User: How does a small helical binder grip a long, largely hydrophobic surface edged with charged side chains? The target is a WXG100 family type VII secretion target from Mycobacteroides abscessus, and the minibinder has 72 residues.

Target sequence: MKISQVRGWHLSDLTDTATGLRNGAAQLDEHALTVINGMDGVSTNWEGEARDAYAVKVKDHGEEFFQRKQRWNNAAAVLDKGAQQMGLLRDELLKRVDDPAVQQMFNITDDGGVTLKPEYQATRGIVNTCGSACFRRPPFQLIRSVPSPPTG

Starting binder: MSLTQMIKQIKALIKAINEIQKEFEKDKKKKGKKKKDKEKKKIKIFEFILKEAKFILITMLKILKELKEVLK

Predicted complex (target, then binder):
Amino acid sequence: MKISQVRGWHLSDLTDTATGLRNGAAQLDEHALTVINGMDGVSTNWEGEARDAYAVKVKDHGEEFFQRKQRWNNAAAVLDKGAQQMGLLRDELLKRVDDPAVQQMFNITDDGGVTLKPEYQATRGIVNTCGSACFRRPPFQLIRSVPSPPTG
Amino acid sequence: MSLTQMIKQIKALIKAINEIQKEFEKDKKKKGKKKKDKEKKKIKIFEFILKEAKFILITMLKILKELKEVLK
């Protein structure tokens, strides 16, 4: 449960897994074709109730493979979209954690603890109302209607 | 994106992962033990990746809740 674990996590693990699920879904299609072709190989000499019973079993297996294929493809789509969303969320989290203004005012530990530094506890209200020391870059505010100065 | 929106999106992702895990647990139980070693290994890697992703999301959620409390 560490910030360092969030930094070191690889989003490609999710997208690689999604690719693997899609490949597995494609292999289910090939297996369904093999079962259907196996029915053709049972021969036209088969007839009657035994052939009809086998055909029902082939149809049931085909429906099961189709449902499994849909499940795997749906999971892959969730993983790919999830990886994109997690990447954005991780970047936003780390941007806040790594912000020099935040680190100047707070102690942020690797376990996620956030405490106000002692030197700021007595001036807490004054810093919030006096933004004049930060006129190159507004601290702690994201205001779309106010032009953000370039860093630097 | 606000901290509240980030928390909401992380909770939704955790729920989506939980739903995937439930569906694959049903699949695992119905199929029994007649799977090839190659497919069995892929399933284990998949389960590990989902667990790791969920752990990362829970960690991010905890950190965001702490930031929201301190900043408000």

Expert: It has to bury nonpolar surface without crowding it or stranding charges. This binder starts with two helices laid along the target. All structures and outcomes here are computed, with each substitution's effect inferred from a prediction and never measured. Each step modifies the running best, initially the starting binder.

User: Are p.Phe24Leu, p.Glu39Asp and p.Ala53Val a good or bad idea for binding?

Expert: A bad idea; predicted binding drops sharply. No reliable complex emerges, so the cause is unclear. Beforehand, binder Phe24 rests on target Trp72 and Ala75, Glu39 pairs with target Arg68, and Ala53 grazes target Trp9, Leu14 and Met86.

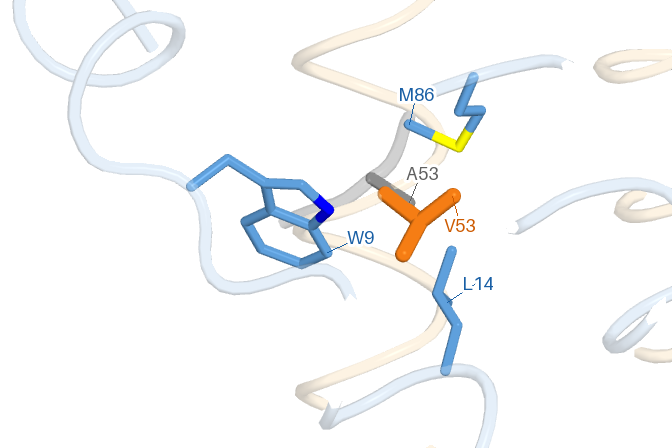
The p.Ala53Val site by target Trp9, Leu14 and Met86, with the old side chain gray, the new one orange and target residues blue. Throughout, dashed lines are the polar contacts of just the one model drawn; some don't hold up in repeat predictions, and the text doesn't count them.

User: Is binding increased, decreased or unchanged by p.Glu39Asp with p.Glu66Asn?

Expert: Greatly increased, the prediction says, and both carry forward. Binder Glu66 hardly reaches the target, whereas Asn66 hydrogen-bonds to the backbone of target Gly112 and lies against Val114. Asp39 loses the salt bridge to target Arg68, so the neutral amide is the likelier contributor, though it is not tested alone.

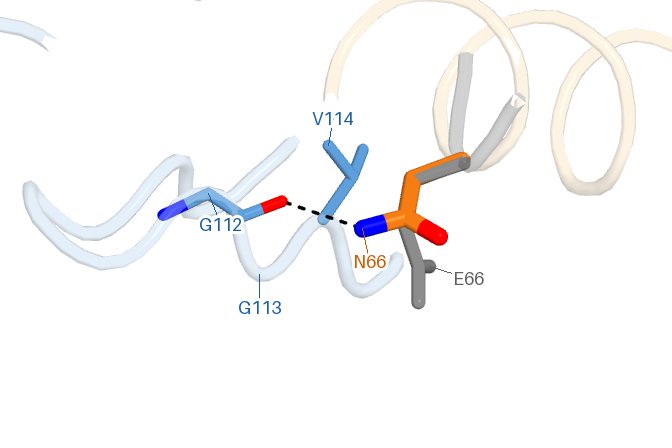
The p.Glu66Asn site by target Gly112, Gly113 and Val114.

User: How would p.Ile56Phe and p.Thr59Phe change the interaction?

Expert: They are predicted to strengthen it, and both join the running best. Binder Phe56 trades target Met86 for Met1 while keeping Gln5, Val6 and Trp9. Phe59 retains threonine's contacts and adds target Ile3, Asp111 and Gly112. Its broad ring plausibly spans the target's N-terminus and the neighboring turn.

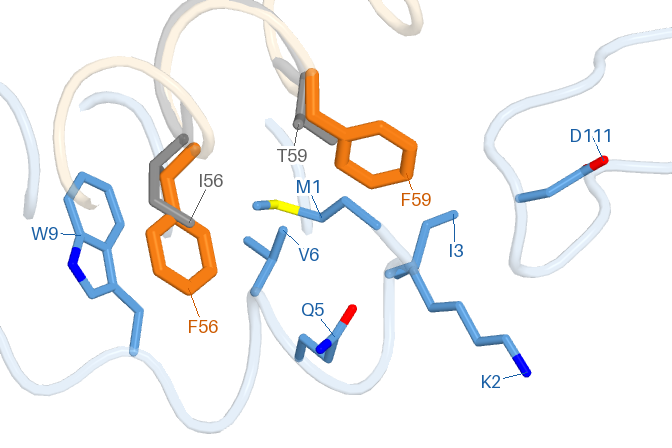
The p.Thr59Phe and p.Ile56Phe sites by target Met1, Ile3, Val6, Trp9 and Asp111.

User: Does a variant with p.Met1Glu, p.Glu23Trp and p.Leu71Ile outperform the running best?

Expert: No, it underperforms in the prediction. The binder's first residue loses its backbone hydrogen bond to target Arg96, while Ile71 still touches target Phe106. Trp23 keeps target Arg71 and reaches Trp72, but binder Phe24 loses that tryptophan. Removing an acid beside an arginine may also cost something.

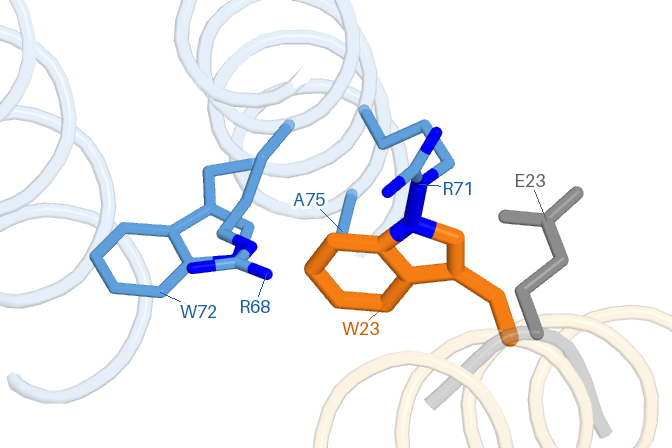
The p.Glu23Trp site by target Arg68, Arg71, Trp72 and Ala75.

User: What do p.Leu13Val, p.Lys31Ala and p.Phe56Trp do to affinity?

Expert: They lower predicted affinity substantially. The shorter Val13 no longer reaches target Gly82, and binder Ile49 loses target Asp13 and Leu14. Trp56 keeps phenylalanine's partners, and position 31 has no stable contact either way. Poorer packing at 13 or extra bulk at 56 could be responsible.

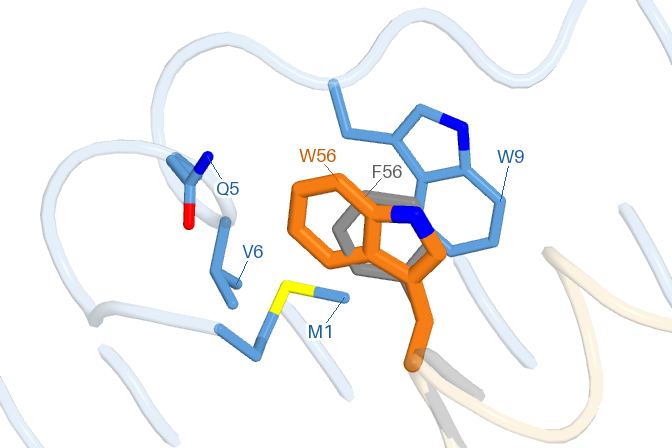
The p.Phe56Trp site by target Met1, Gln5, Val6 and Trp9.

User: Would p.Ser2Trp with p.Met6His give the target a stronger partner?

Expert: No, a much weaker one is predicted. Trp2 finds target Glu92, Arg96 and Phe135, but binder Met1 and Leu3 lose Arg96. His6 keeps target Leu89 while giving up Glu92 and Leu93. A polar ring probably suits that leucine patch less than flexible methionine does.

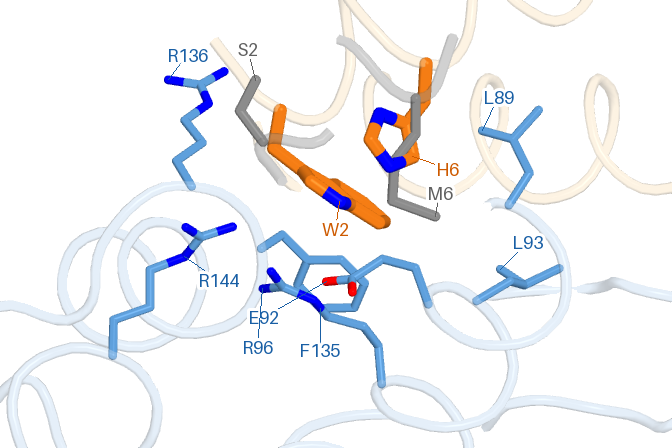
The p.Met6His and p.Ser2Trp sites by target Leu89, Glu92, Leu93, Arg96 and Phe135.

User: Good idea or bad: p.Met1Glu, p.Phe56Met and p.Leu71Tyr?

Expert: Neither, really; predicted binding holds steady, and the running best stays. Glu1 preserves the backbone bond to target Arg96 here, Met56 covers the same residues as phenylalanine, and Tyr71 still meets target Phe106. These positions appear to allow some variety.

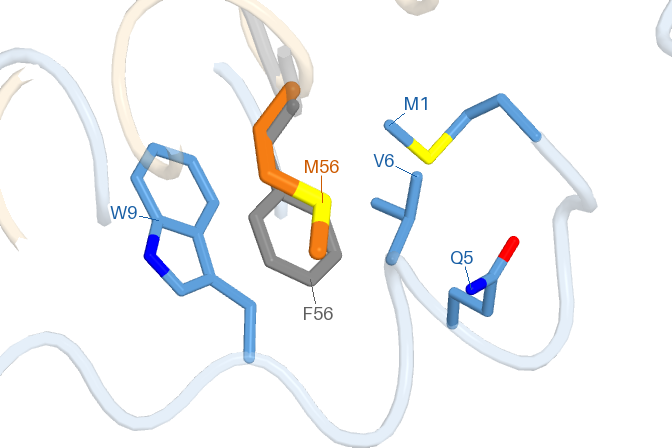
The p.Phe56Met site by target Met1, Gln5, Val6 and Trp9.

User: How would you classify the effect of p.Ile49Thr with p.Lys72Asn on binding?

Expert: Essentially unchanged in the prediction, so neither is kept. Thr49 touches target Asp13 and Leu14 as isoleucine does, and this partly polar spot seems to accept either. Binder position 72 makes no lasting contact before or after.

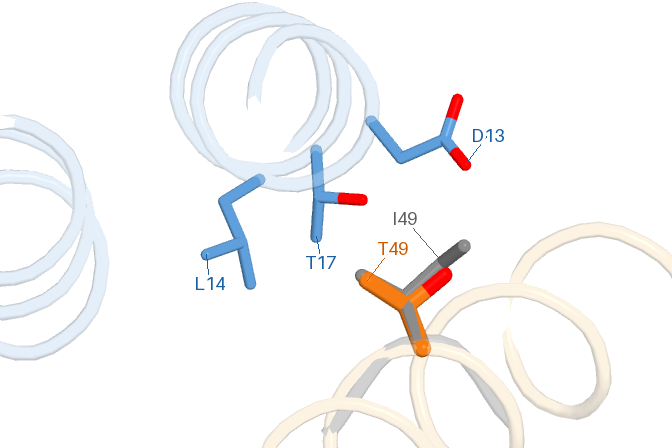
The p.Ile49Thr site by target Asp13, Leu14 and Thr17.

User: What would p.Leu3Asn and p.Phe59Glu do to the interaction?

Expert: They are expected to weaken it greatly. Asn3 replaces packing against target Arg96 with a hydrogen bond, but Glu59 retains only target Met1 from the ring's wide footprint. Lost burial and a negative charge near target Asp111 are plausible causes.

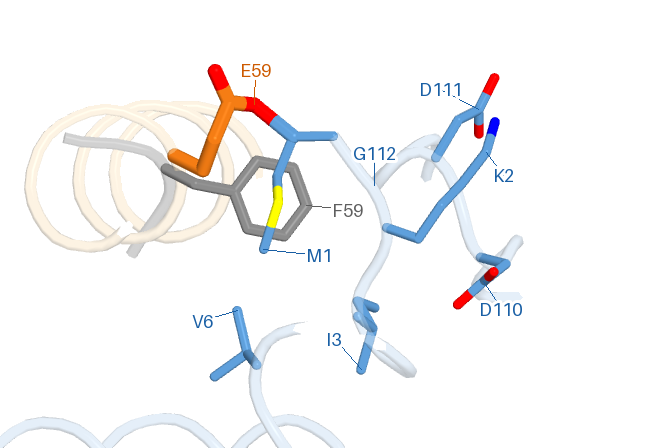
The p.Phe59Glu site by target Met1, Ile3, Val6, Asp110 and Asp111.

User: Do p.Leu13Asn, p.Met60Leu and p.Leu71Lys together beat the running best?

Expert: No, they fall far short in the prediction. Asn13 hydrogen-bonds to target Gln85 but abandons Gly82 and Met86. Leu60 exchanges target Arg90 for Val6, and Lys71 leaves target Phe106. Putting polar groups at two nonpolar contacts likely outweighs the new bond.

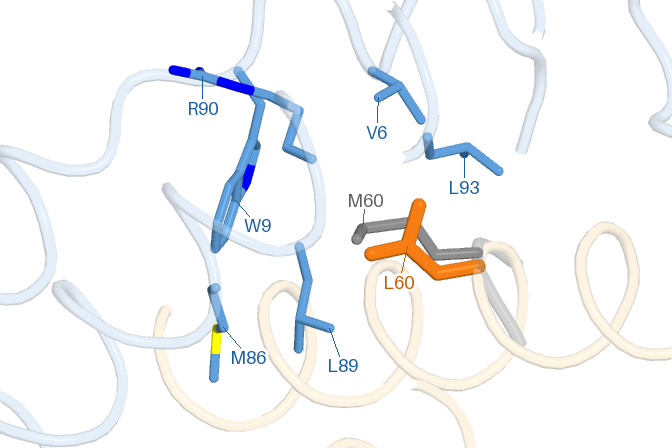
The p.Met60Leu site by target Val6, Leu89, Arg90 and Leu93.

User: What happens to affinity with p.Leu13Ile and p.Phe56Trp?

Expert: Predicted affinity falls steeply. Like valine, Ile13 misses target Gly82, while Trp56 again keeps the same partners. Branching close to the backbone may fit poorly at 13, but both such variants also carry Trp56, so the effects cannot be separated.

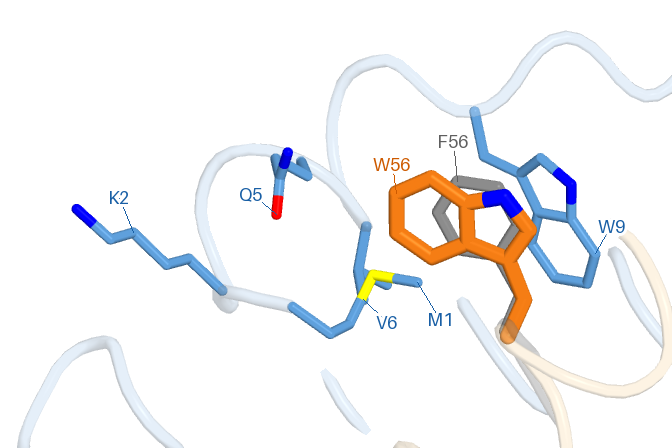
The p.Phe56Trp site by target Met1, Lys2, Gln5, Val6 and Trp9.

User: Does the target get a stronger partner from p.Phe56Met with p.Leu71Phe?

Expert: No, an equivalent one is predicted, and the running best stands. Met56 again preserves the contacts around target Val6 and Trp9, and Phe71 takes leucine's place against target Phe106. Neither position seems to require an aromatic ring.

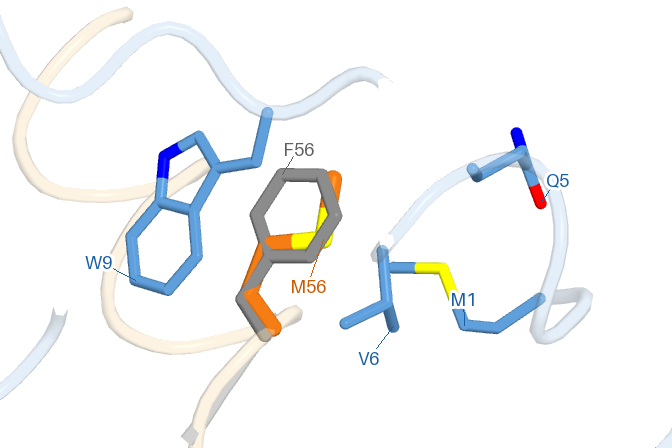
The p.Phe56Met site by target Met1, Gln5, Val6 and Trp9.

User: Is pairing p.Phe46Leu with p.Phe59Leu a good idea?

Expert: No; predicted binding drops. Leu46 holds target Leu21 but loses Thr17, and Leu59 no longer reaches target Ile3, Asp111 or Gly112. Both remain hydrophobic, which suggests that reach and shape matter at one or both sites.

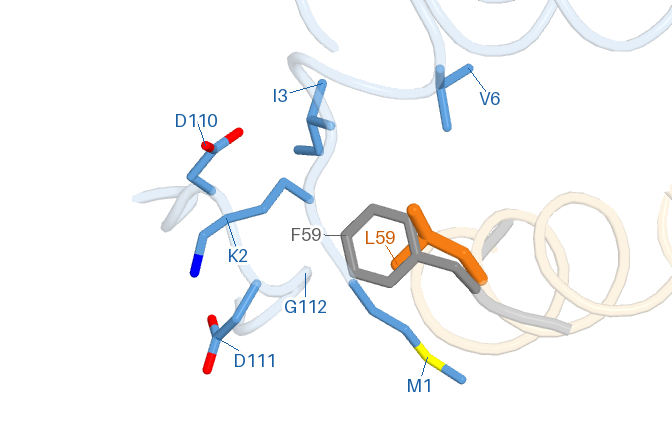
The p.Phe59Leu site by target Met1, Lys2, Ile3, Val6 and Asp111.

User: Do p.Ile10Val and p.Phe59Gly increase binding, decrease it or leave it unchanged?

Expert: A large decrease is predicted. Val10 only brushes target Leu89, which isoleucine sits against, and Gly59 keeps just a glancing contact with target Met1. Glycine presumably leaves the ring's space empty and may also loosen the binder's helix.

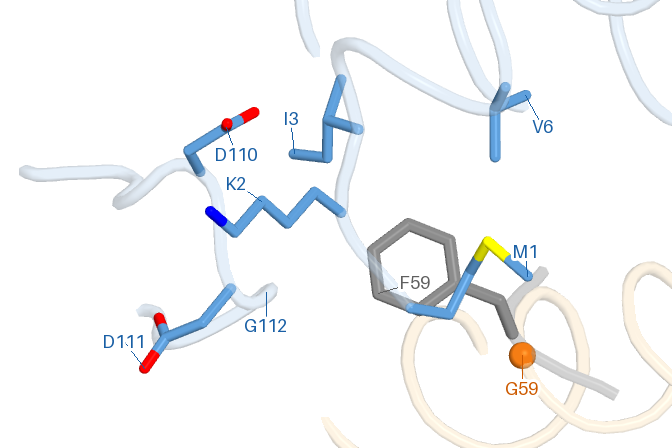
The p.Phe59Gly site by target Met1, Ile3, Val6 and Asp111.

User: How does the interaction respond to p.Leu50Trp, p.Met60Trp and p.Asn66Met?

Expert: It weakens greatly in the prediction, leaving no dependable pose to inspect. Tryptophan may crowd the space binder Met60 fills against target Leu89, Arg90 and Leu93, or that of Leu50 near target Leu79. Methionine also lacks the amide Asn66 offers target Gly112.

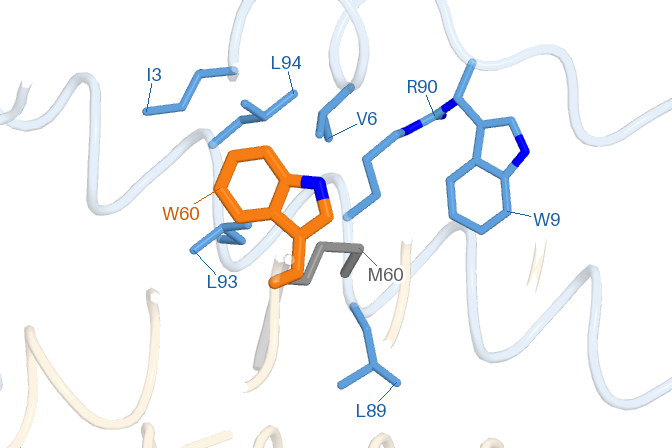
The p.Met60Trp variant laid onto the earlier design's pose, by target Val6, Trp9, Leu89, Arg90 and Leu93.

User: Can p.Met1Glu, p.Phe59Pro and p.Leu67Ala outperform the running best?

Expert: No, they are predicted to do far worse, and the binder's placement is uncertain. Proline removes the ring at 59 and probably disrupts the helix, while alanine shortens the side chain facing target Val114. Glu1, tolerated earlier, is a less likely cause.

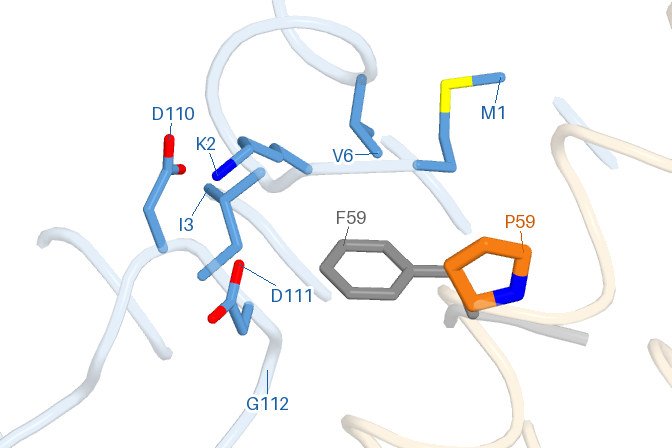
The p.Phe59Pro site by target Met1, Ile3, Val6 and Asp111.

User: Where do p.Lys31Gln, p.Ala53Ile and p.Phe59Leu take affinity?

Expert: Far lower, as modelled. Gln31 stays clear of the target, and Leu59 loses target Val6, Asp111 and Gly112. Ile53 presses against target Trp9, Leu14 and Met86, which alanine merely skims. Its bulk might shift the binder, since binder Met6 also loses target Leu93.

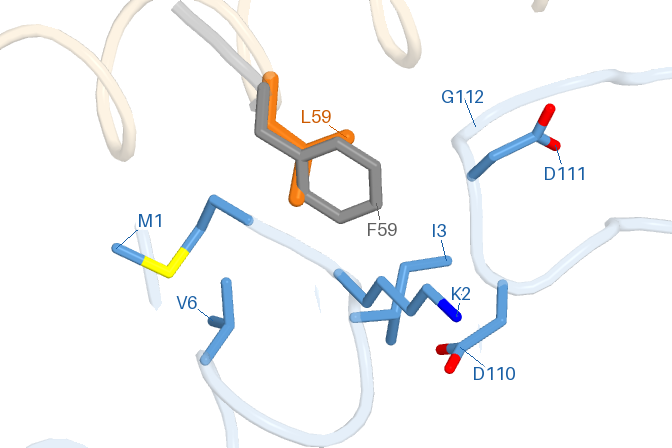
The p.Phe59Leu site by target Met1, Lys2, Ile3, Val6 and Asp111.

User: Would p.Lys31Arg with p.Leu57Thr make a stronger partner?

Expert: No, a comparable one is predicted, and neither is retained. Arg31 brings a positive charge near target Arg68, and Thr57 loosens the contact with target Met86. Binder Phe46 gains target Ala75 and Leu79, which may compensate, but the contacts do not clearly explain the tie.

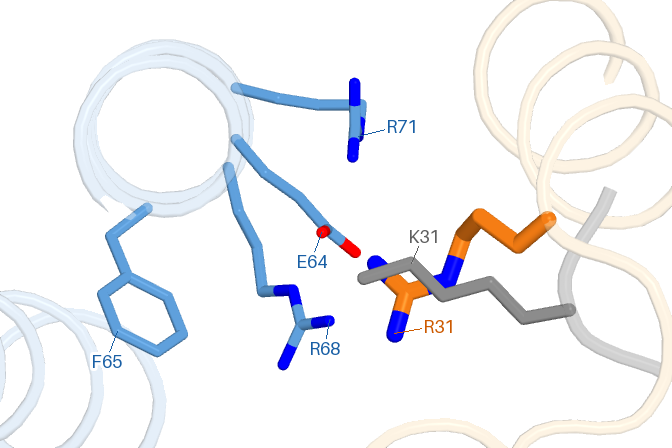
The p.Lys31Arg site by target Glu64, Phe65, Arg68 and Arg71.

User: Are p.Leu13Phe, p.Phe46Trp and p.Leu67Phe good or bad for binding?

Expert: Good; predicted affinity rises, and all three are kept. Phe13 trades target Gln85 for Leu14 and Leu79, keeping Gly82 and Met86. Trp46 adds target Gly20 and Trp72, though binder Phe24 loses the latter. Phe67 extends beyond target Val114 to Val102, Phe106 and Ile108. Each ring plausibly fills spare nonpolar space, but their individual shares are unknown.

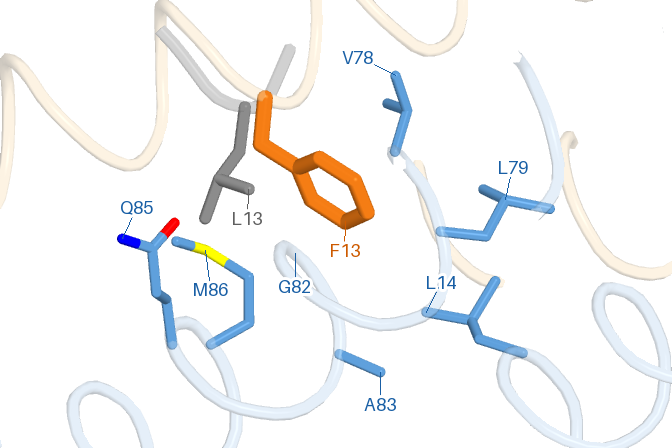
The p.Leu13Phe site by target Leu14, Leu79, Gly82 and Met86.

User: Which design is best overall, and what does this target want?

Expert: That last variant, with a confidently modelled interface and far better predicted binding than the start. It carries p.Leu13Phe, p.Glu39Asp, p.Phe46Trp, p.Ile56Phe, p.Thr59Phe, p.Glu66Asn and p.Leu67Phe.

Final binder: MSLTQMIKQIKAFIKAINEIQKEFEKDKKKKGKKKKDKDKKKIKIWEFILKEAKFFLIFMLKILKNFKEVLK

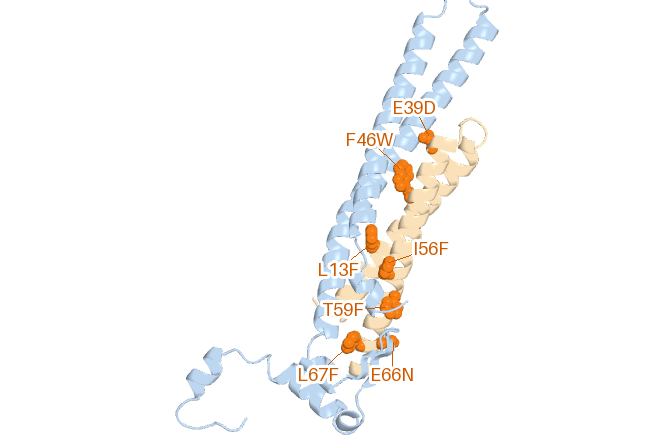
The whole final complex, with the target pale blue, the binder pale orange and side chains that differ from the start as orange spheres.

The predictions favor aromatic rings at selected binder positions: Phe59 between the target's N-terminus and Gly112, Phe13 over target Gly82, Trp46 by target Leu21 and Trp72, and Phe67 against the target's hydrophobic strands. Binder Met6, Ile10 and Met60 cover the area around target Leu89. Position 56 accepts phenylalanine or methionine, and 71 accepts leucine, phenylalanine or tyrosine.

At the edges, they favor binder Asn66 bonding to the target's Gly112 backbone. Acids face target Arg68 and Arg71 in the final model, including binder Asp39, now paired with Arg68.

They disfavor replacing Phe59 with smaller, charged or helix-breaking residues, putting short, beta-branched or polar side chains at 13, and adding bulk at 53 or tryptophan at 56 or 60. Because substitutions always come in groups, each preference remains an inference.